Nanobody variants against the addiction module toxin RelE

Target, bacterial RelE: MHMKRLFWIGSSREDLKEFPDEVRNEMGHGLYLAQMGERHNHAKTLSGLGSAKIIEIRENDRSGTYRVVYSVEMEEFIFVLHAFQKKSKSGISTPKQDVNLIKRRLKEAESLYKELTRENNNEKKDQI

Starting nanobody (VHH): QVQLQESGGGLVQAGGSLRLSCAASGRTLSSLTMGWFRQAPGKEREFVTAISSSRGTPNYADSVKGRFTISRDNAKNTAYLQMNSLKPEDTAVYYCAGFQFGRGDPGLFYSYWGQGTQVTVSS

Predicted complex (target, then binder):
């Protein structure tokens, strides 16, 4: 089984830790599925964020709507870009503040991806 | 901490059905995400299905959608895989897996695996 490696960008890991327990568990399930090349049933592709494949998992809770946004690079890496609570009055659109943060962290993820693929090209191993 | 034991594998004709069971001990199943994986000879192990611990939302690989159903019975501490309309390409060793995410660290998780049960689908 080929599992994608998962990396946390910026404070995304700490932000996810603050979610309610049931939401956090469901997001962990969704990220694990992503590592296996699958998608959570509540995952959707975000458009309008450039050419990168950006995916959002949405979970509703009594305390609000929670989202985790990640990117998939070359079927090898998952970069978790942002975890946040969306206030209910915002409808379905992602707030501008969160969009801007996702874009900045996508650039960080792309830089890390280039470093990782340079290292991988120097050391190849069979997978188990 | 958690022991998983699969059962229910065997030989079945194409078009037939089987139900696999995964009994858990050492800990209640209700706190785990449960999944099924399979490995055919000469192939890598692949994802079949999983069902989350908190909301019971199942996910299926495209190759089994509409034919397989994952479920759990928390009172019996057992997860199930109902396999219908079996095809020769479903022949594999099937593994039950359980996943626990760390409470204070969502990026840390533990995986638990059974020993596997053989499913053989004859044409």
């Amino acid at each position: 089984m080929h599992m994608k490696r998962l990396f946390w960008i910026g404070s995304s890991r700490e932000d996810l830790k603050e979610f309610p327990d049931e939401v956090r568990n469901e997001m962990g399930h969704g990220l694990y599925l992503a590592q296996m090349g699958e998608r959570h049933n509540h995952a959707k592709t975000l458009s309008g964020l450039g050419s990168a494949k950006i995916i959002e998992i949405r979970e509703n809770d009594r305390s609000g709507t929670y989202r985790v946004v990640y990117s998939v690079e070359m079927e090898e890496f998952i970069f978790v870009l942002h975890a946040f609570q969306k206030k209910s009055k915002s409808g379905i659109s992602t707030p501008k503040q969160d969009v801007n943060l996702i874009k900045r962290r996508l650039k960080e993820a792309e830089s890390l991806y280039k470093e990782l693929t340079r290292e991988n090209n120097n050391e190849k191993k069979d997978q188990i | 901490q958690v022991q998983l034991q699969e059962s229910g594998g065997g030989l079945v004709q194409a078009g037939g059905s089987l139900r696999l069971s995964c009994a858990a001990s050492g800990r209640t199943l209700s706190s785990l995400t449960m999944g099924w994986f399979r490995q055919a000879p000469g192939k890598e192990r692949e994802f079949v299905t999983a069902i989350s611990s908190s909301r019971g939302t199942p996910n299926y690989a495209d190759s089994v959608k509409g034919r397989f159903t994952i479920s759990r019975d928390n009172a019996k501490n057992t997860a199930y895989l109902q396999m219908n309309s079996l095809k020769p390409e479903d022949t594999a060793v099937y593994y039950c897996a359980g996943f626990q995410f760390g409470r204070g660290d969502p990026g840390l998780f533990y995986s638990y695996w059974g020993q596997g049960t053989q499913v053989t689908v004859s044409s």

The site centred on a RelE helix bearing Glu22, Asn25, Glu26, His29, Tyr32 and Leu33. The nanobody's CDR2 lay against Glu22, Glu26 and the loop around target Asn41, while CDR3 reached from Tyr32 to a basic patch of Arg13, Lys17 and Arg24. Both chains are numbered sequentially, without an antibody numbering scheme. Structures and effects were all computed rather than measured, with each comparison resting on how a prediction model rated the interface.

Mutations are always in the nanobody, and the parent is the best design up to that point. The S54D variant scored far below the starting design. Ser54 in CDR2 had touched target Glu22 and hydrogen-bonded to Glu26, whereas the variant could not be placed reliably on RelE. A carboxylate beside these glutamates was probably repelled.

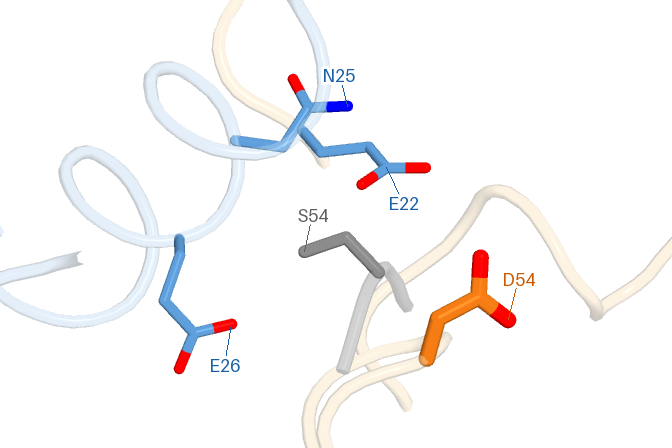
S54D near target Glu22, Asn25 and Glu26, with the old side chain in gray, the new one in orange and target residues in blue. In every panel, a dashed line is a polar contact in that particular model; only those that persist from model to model count as bonds in the text.

With T57I, N59D, F101Y and P106A together, predicted affinity fell sharply. In CDR2, Thr57 had rested on target Asn41, and Asn59 had hydrogen-bonded to Asn41 and the Arg39 backbone. In CDR3, Phe101 had covered target Gly28, His29 and Tyr32, and Pro106 had met Leu16, Lys17 and Arg24. No dependable complex emerged, and the loss could not be assigned to one mutation.

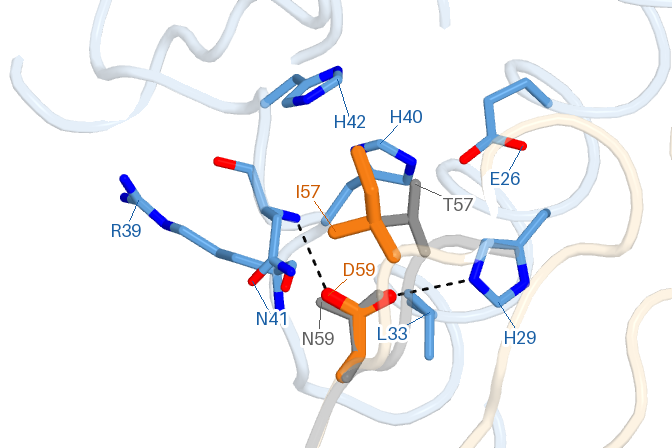
N59D and T57I among target His29, Leu33, Arg39 and Asn41.

T57S alone scored level with the parent and was not kept. Ser57 gave up the contact with target Asn41 and only grazed Glu26 and His29, while nanobody Phe109 picked up target Met3. The threonine methyl group appeared dispensable.

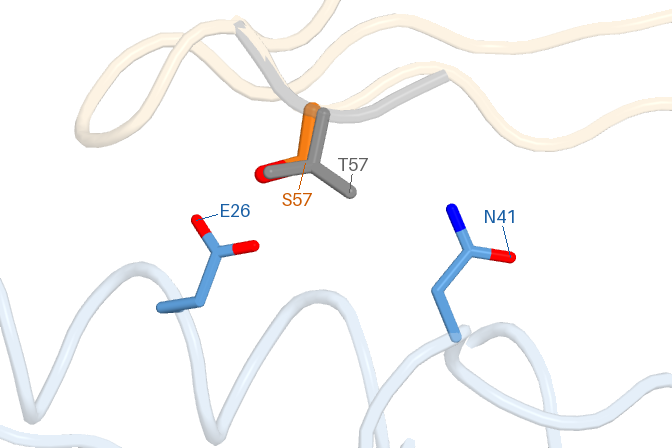
T57S with target Glu26 and Asn41.

S52P gave a poorer predicted binder. Ser52 in CDR2 had hydrogen-bonded to target Glu26 and lain against His29. Proline lacks the hydroxyl and restricts the backbone, either of which might explain why the variant's placement became uncertain.

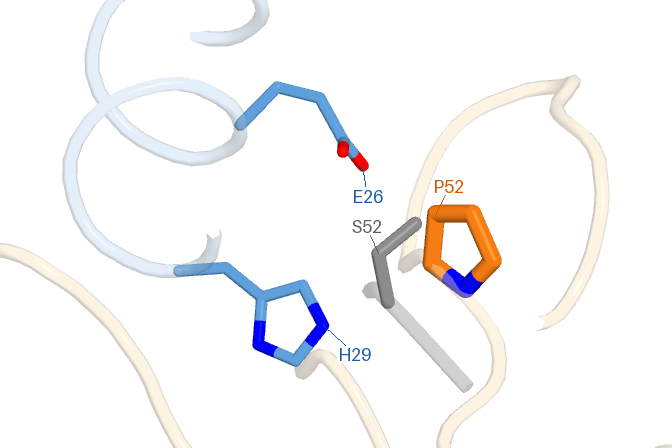
S52P beside target Glu26 and His29.

Predicted affinity rose with R55F, which became the parent. Arg55 in CDR2 had formed salt bridges with target Glu59 and Asp61 and a hydrogen bond to the Asn60 backbone. Phe55 instead lay across Glu22, Val23, Glu26 and Glu59, with its backbone hydrogen-bonded to Glu26, while nanobody Asn59 lost its bond to target Asn41. Covering the valine and the glutamates' aliphatic stems may have been worth more than ion pairs that compete with water.

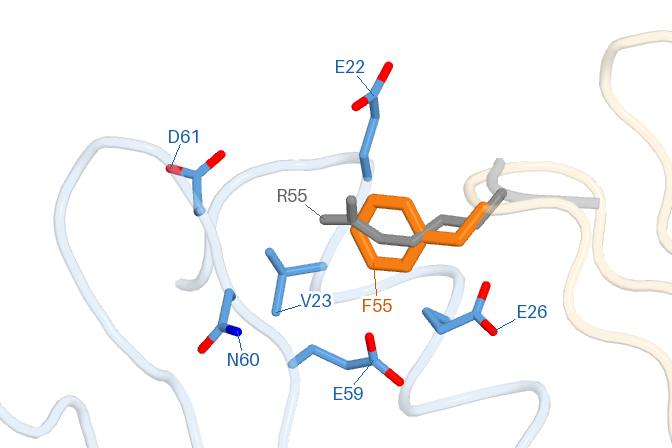
R55F among target Glu22, Val23, Glu26, Glu59 and Asp61.

The variant carrying T57V, N59D, F99D and P106L scored far below this parent and had no convincing binding mode. It removed the hydroxyl of Thr57, by then bonded to target Glu26, and the amide of Asn59, bonded to His29 and the Arg39 backbone. It also put a charge where CDR3 Phe99 had met target Tyr32, and replaced the proline nestled against Trp8 and Leu16. Any of these could have contributed.

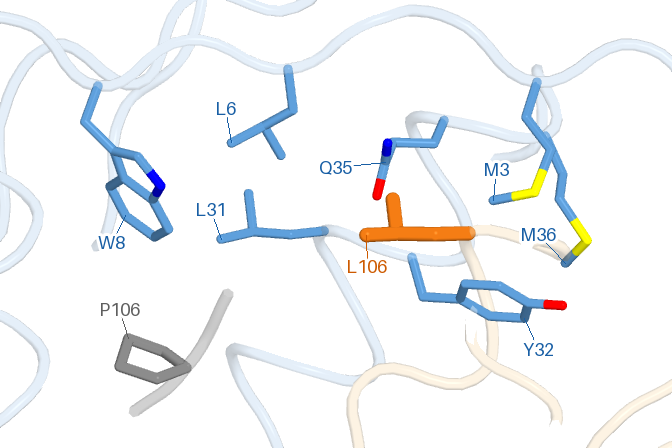
P106L overlaid on the parent's pose, with target Leu6, Trp8, Tyr32 and Gln35.

S111E left predicted affinity about the same and was set aside. Neither serine nor glutamate at this CDR3 position made lasting contact with RelE. Elsewhere, nanobody Ser53 lost a hydrogen bond to target Asn25 at no apparent cost.

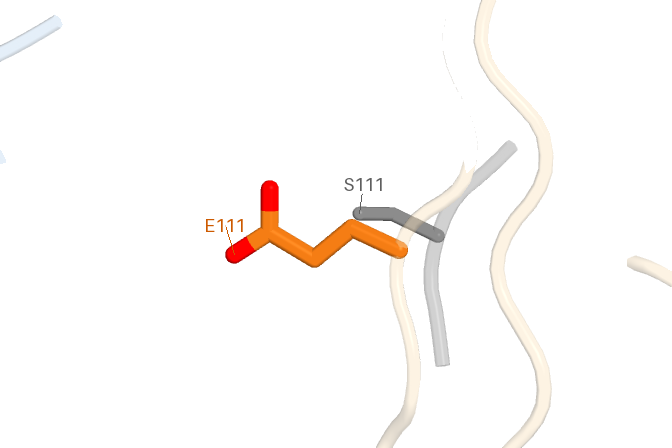
S111E, with no target residue near enough to draw.

Combining T33N, S52R, P106D and G107M made a much poorer predicted binder. Thr33 in CDR1 and Ser52 had both touched target His29, while Pro106 and, more lightly, Gly107 had touched Trp8. The model found no reliable arrangement. Crowding by Arg52 or the placement of Asp106 on a partly hydrophobic surface were plausible causes, but neither was isolated.

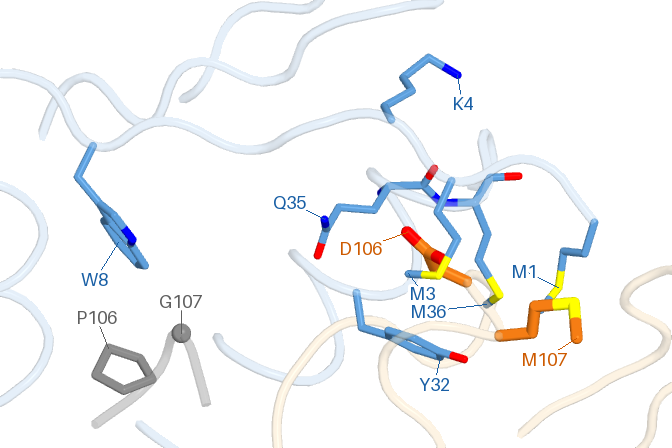
P106D and G107M overlaid on the parent's pose, with target Met3, Trp8, Tyr32 and Met36.

Predicted affinity also fell steeply with F55H, T57R, G102S and P106F. These changed the ring lying on target Val23, the threonine bonded to Glu26, a CDR3 glycine skimming Arg24 and the proline against Trp8. Larger side chains may not have fitted, but the complex was too uncertain to tell.

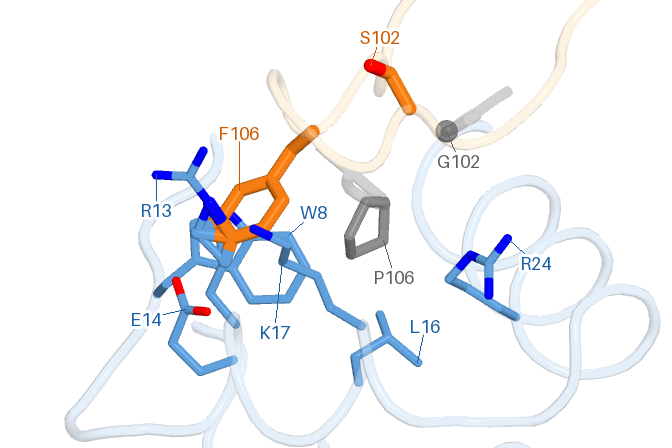
P106F and G102S near target Trp8, Leu16, Lys17 and Arg24.

A variant with P58H, N59R, F99H and D105L scored far below the parent. Pro58 had made a backbone hydrogen bond to target Asn41, Asn59 had bridged His29 and Arg39, Phe99 had rested on Tyr32, and Asp105 had formed a salt bridge with Arg13. Leucine cannot make that ion pair, although without a trustworthy complex its share of the loss stayed unknown.

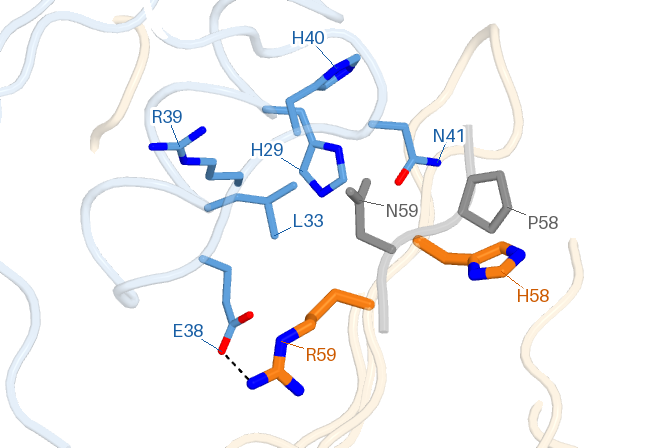
N59R and P58H near target His29, Leu33, Arg39 and Asn41.

G104D produced a better predicted binder and was carried forward. Gly104 in CDR3 had brushed target Lys17 and Arg24, and Asp104 was similarly loose against Arg13 and Lys17. These contacts did not explain the gain, though a negative charge near the basic patch may have helped at longer range.

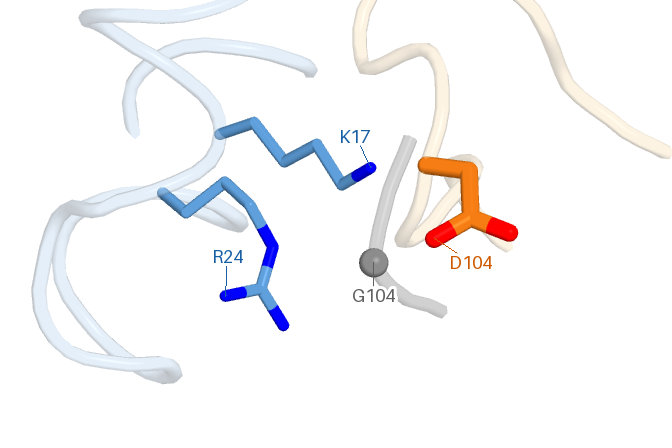
G104D with target Lys17 and Arg24.

Adding T33N, S53R, F99I and F109Y gave a variant that scored above the parent and replaced it. Asn33 traded packing on target His29 for a hydrogen bond to Asn25. Arg53 in CDR2 bonded to Asn25 as serine had, but also packed against it and formed a salt bridge with Glu22. Ile99 stayed on target Tyr32, Tyr109 stayed on Met3 and Tyr32, and nanobody Asp105 gained contact with Trp8. The added polar pairing suited this end of the helix, but the credit belonged to the whole set.

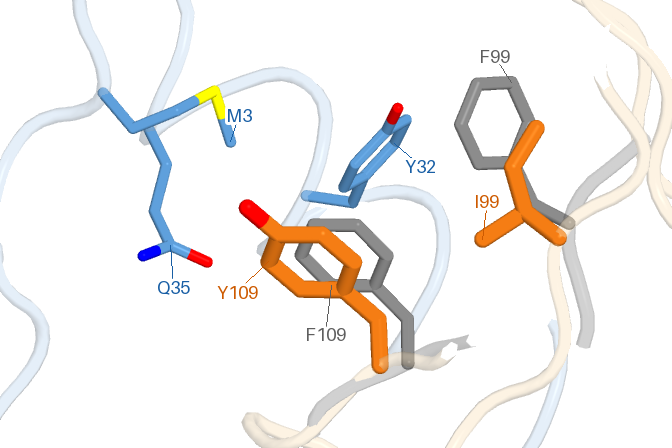
F109Y and F99I with target Met3, Tyr32 and Gln35.

S52R, D105N, P106G and G107P together lowered predicted affinity greatly, leaving no well-defined complex. The variant lost the serine hydroxyl bonded to target Glu26, neutralised the aspartate against Trp8 and Arg13, and shifted the proline one place along. That shift probably reshaped the CDR3 turn over Trp8, though Arg52 was again a possible cause.

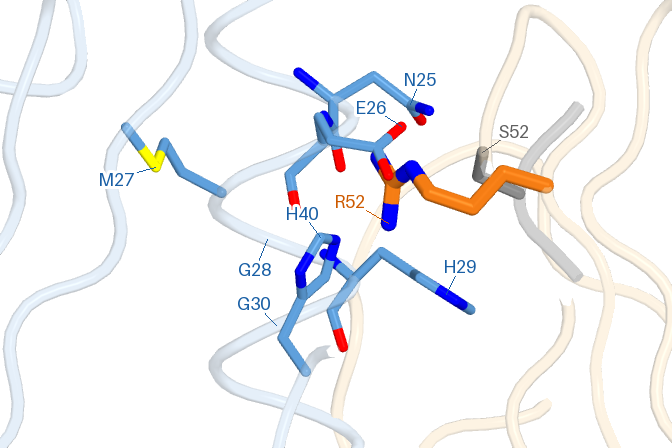
S52R overlaid on the parent's pose, with target Asn25, Glu26 and His29.

The R53L, N59F, F101W and Y109V variant was a far poorer predicted binder. Leu53 lost the salt bridge to target Glu22 and the hydrogen bond to Asn25. Phe59 lay on Leu33, Glu38 and Arg39 without the asparagine's hydrogen bonds. Trp101 kept Gly28 and Tyr32 but left His29, and Val109 no longer reached Met3 or Tyr32. Nanobody Phe47, Asp104 and Asp105 shed contacts too, suggesting a general loosening.

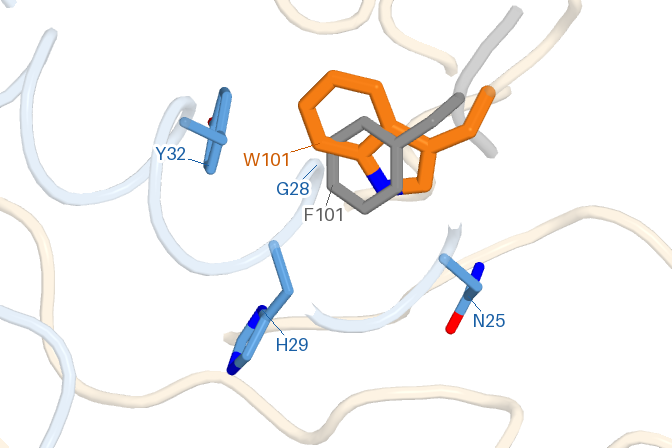
F101W among target Asn25, Gly28, His29 and Tyr32.

On the current parent, S111E again made no real difference to predicted affinity and was dropped. Where Ser111 had only skimmed target Tyr32, Glu111 packed against it and formed a hydrogen bond. Such a bond at the rim may merely have replaced one to water.

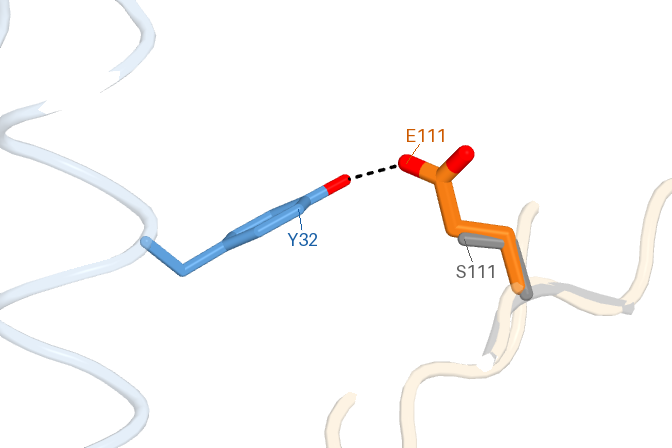
S111E beside target Tyr32.

F101I scored on a par with the parent and was not adopted. Ile101 held target Gly28 and His29 but lost Tyr32. Nanobody Asn33 gained contact with His29, and Asp104 slipped off Lys17. A nonpolar side chain seemed sufficient here without an aromatic ring.

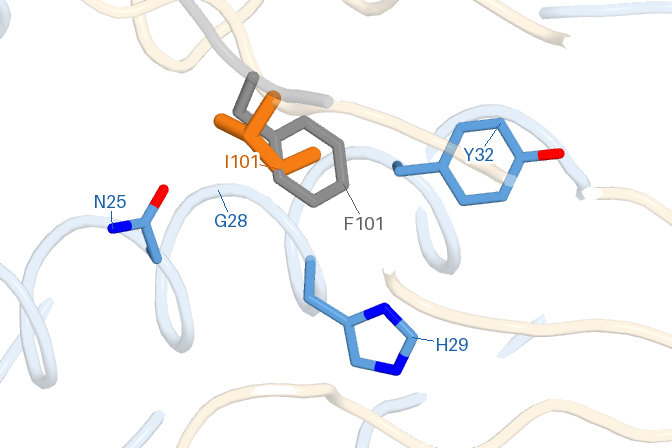
F101I among target Asn25, Gly28, His29 and Tyr32.

The best design carried T33N, S53R, R55F, F99I, G104D and F109Y. It scored far above the start, with a confidently modelled interface.

Final nanobody: QVQLQESGGGLVQAGGSLRLSCAASGRTLSSLNMGWFRQAPGKEREFVTAISRSFGTPNYADSVKGRFTISRDNAKNTAYLQMNSLKPEDTAVYYCAGIQFGRDDPGLYYSYWGQGTQVTVSS

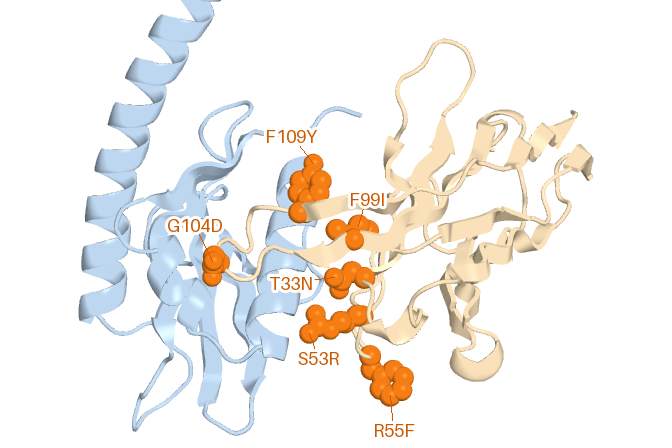
The final complex, with RelE in pale blue, the nanobody in pale orange and the mutated side chains as orange spheres.

Around target Glu22, Asn25 and Glu26, the predictions favored hydrogen-bond donors in the nanobody: serines at 52 and 54 and, as part of a set, Asn33 and Arg53. Phenylalanine was preferred to arginine at 55, although it was not among the contacts in the final model. Along the rest of the helix, they favored nonpolar residues at 99 and 101, an aromatic at 109, and Asn59 bonded to the Arg39 to Asn41 loop. Framework Phe37 and Phe47 covered target Met36 and its neighbours. Toward Trp8 and the basic patch, the favored sequence was Asp104, Asp105 and Pro106.

The predictions argued against aspartate at 54 and proline at 52. Every variant that replaced Asn59, Asp105 or Pro106, or introduced Arg52, scored far lower, but each carried other mutations, so those cautions are less certain. Serine at 57, isoleucine at 101 and glutamate at 111 were tolerated without predicted benefit.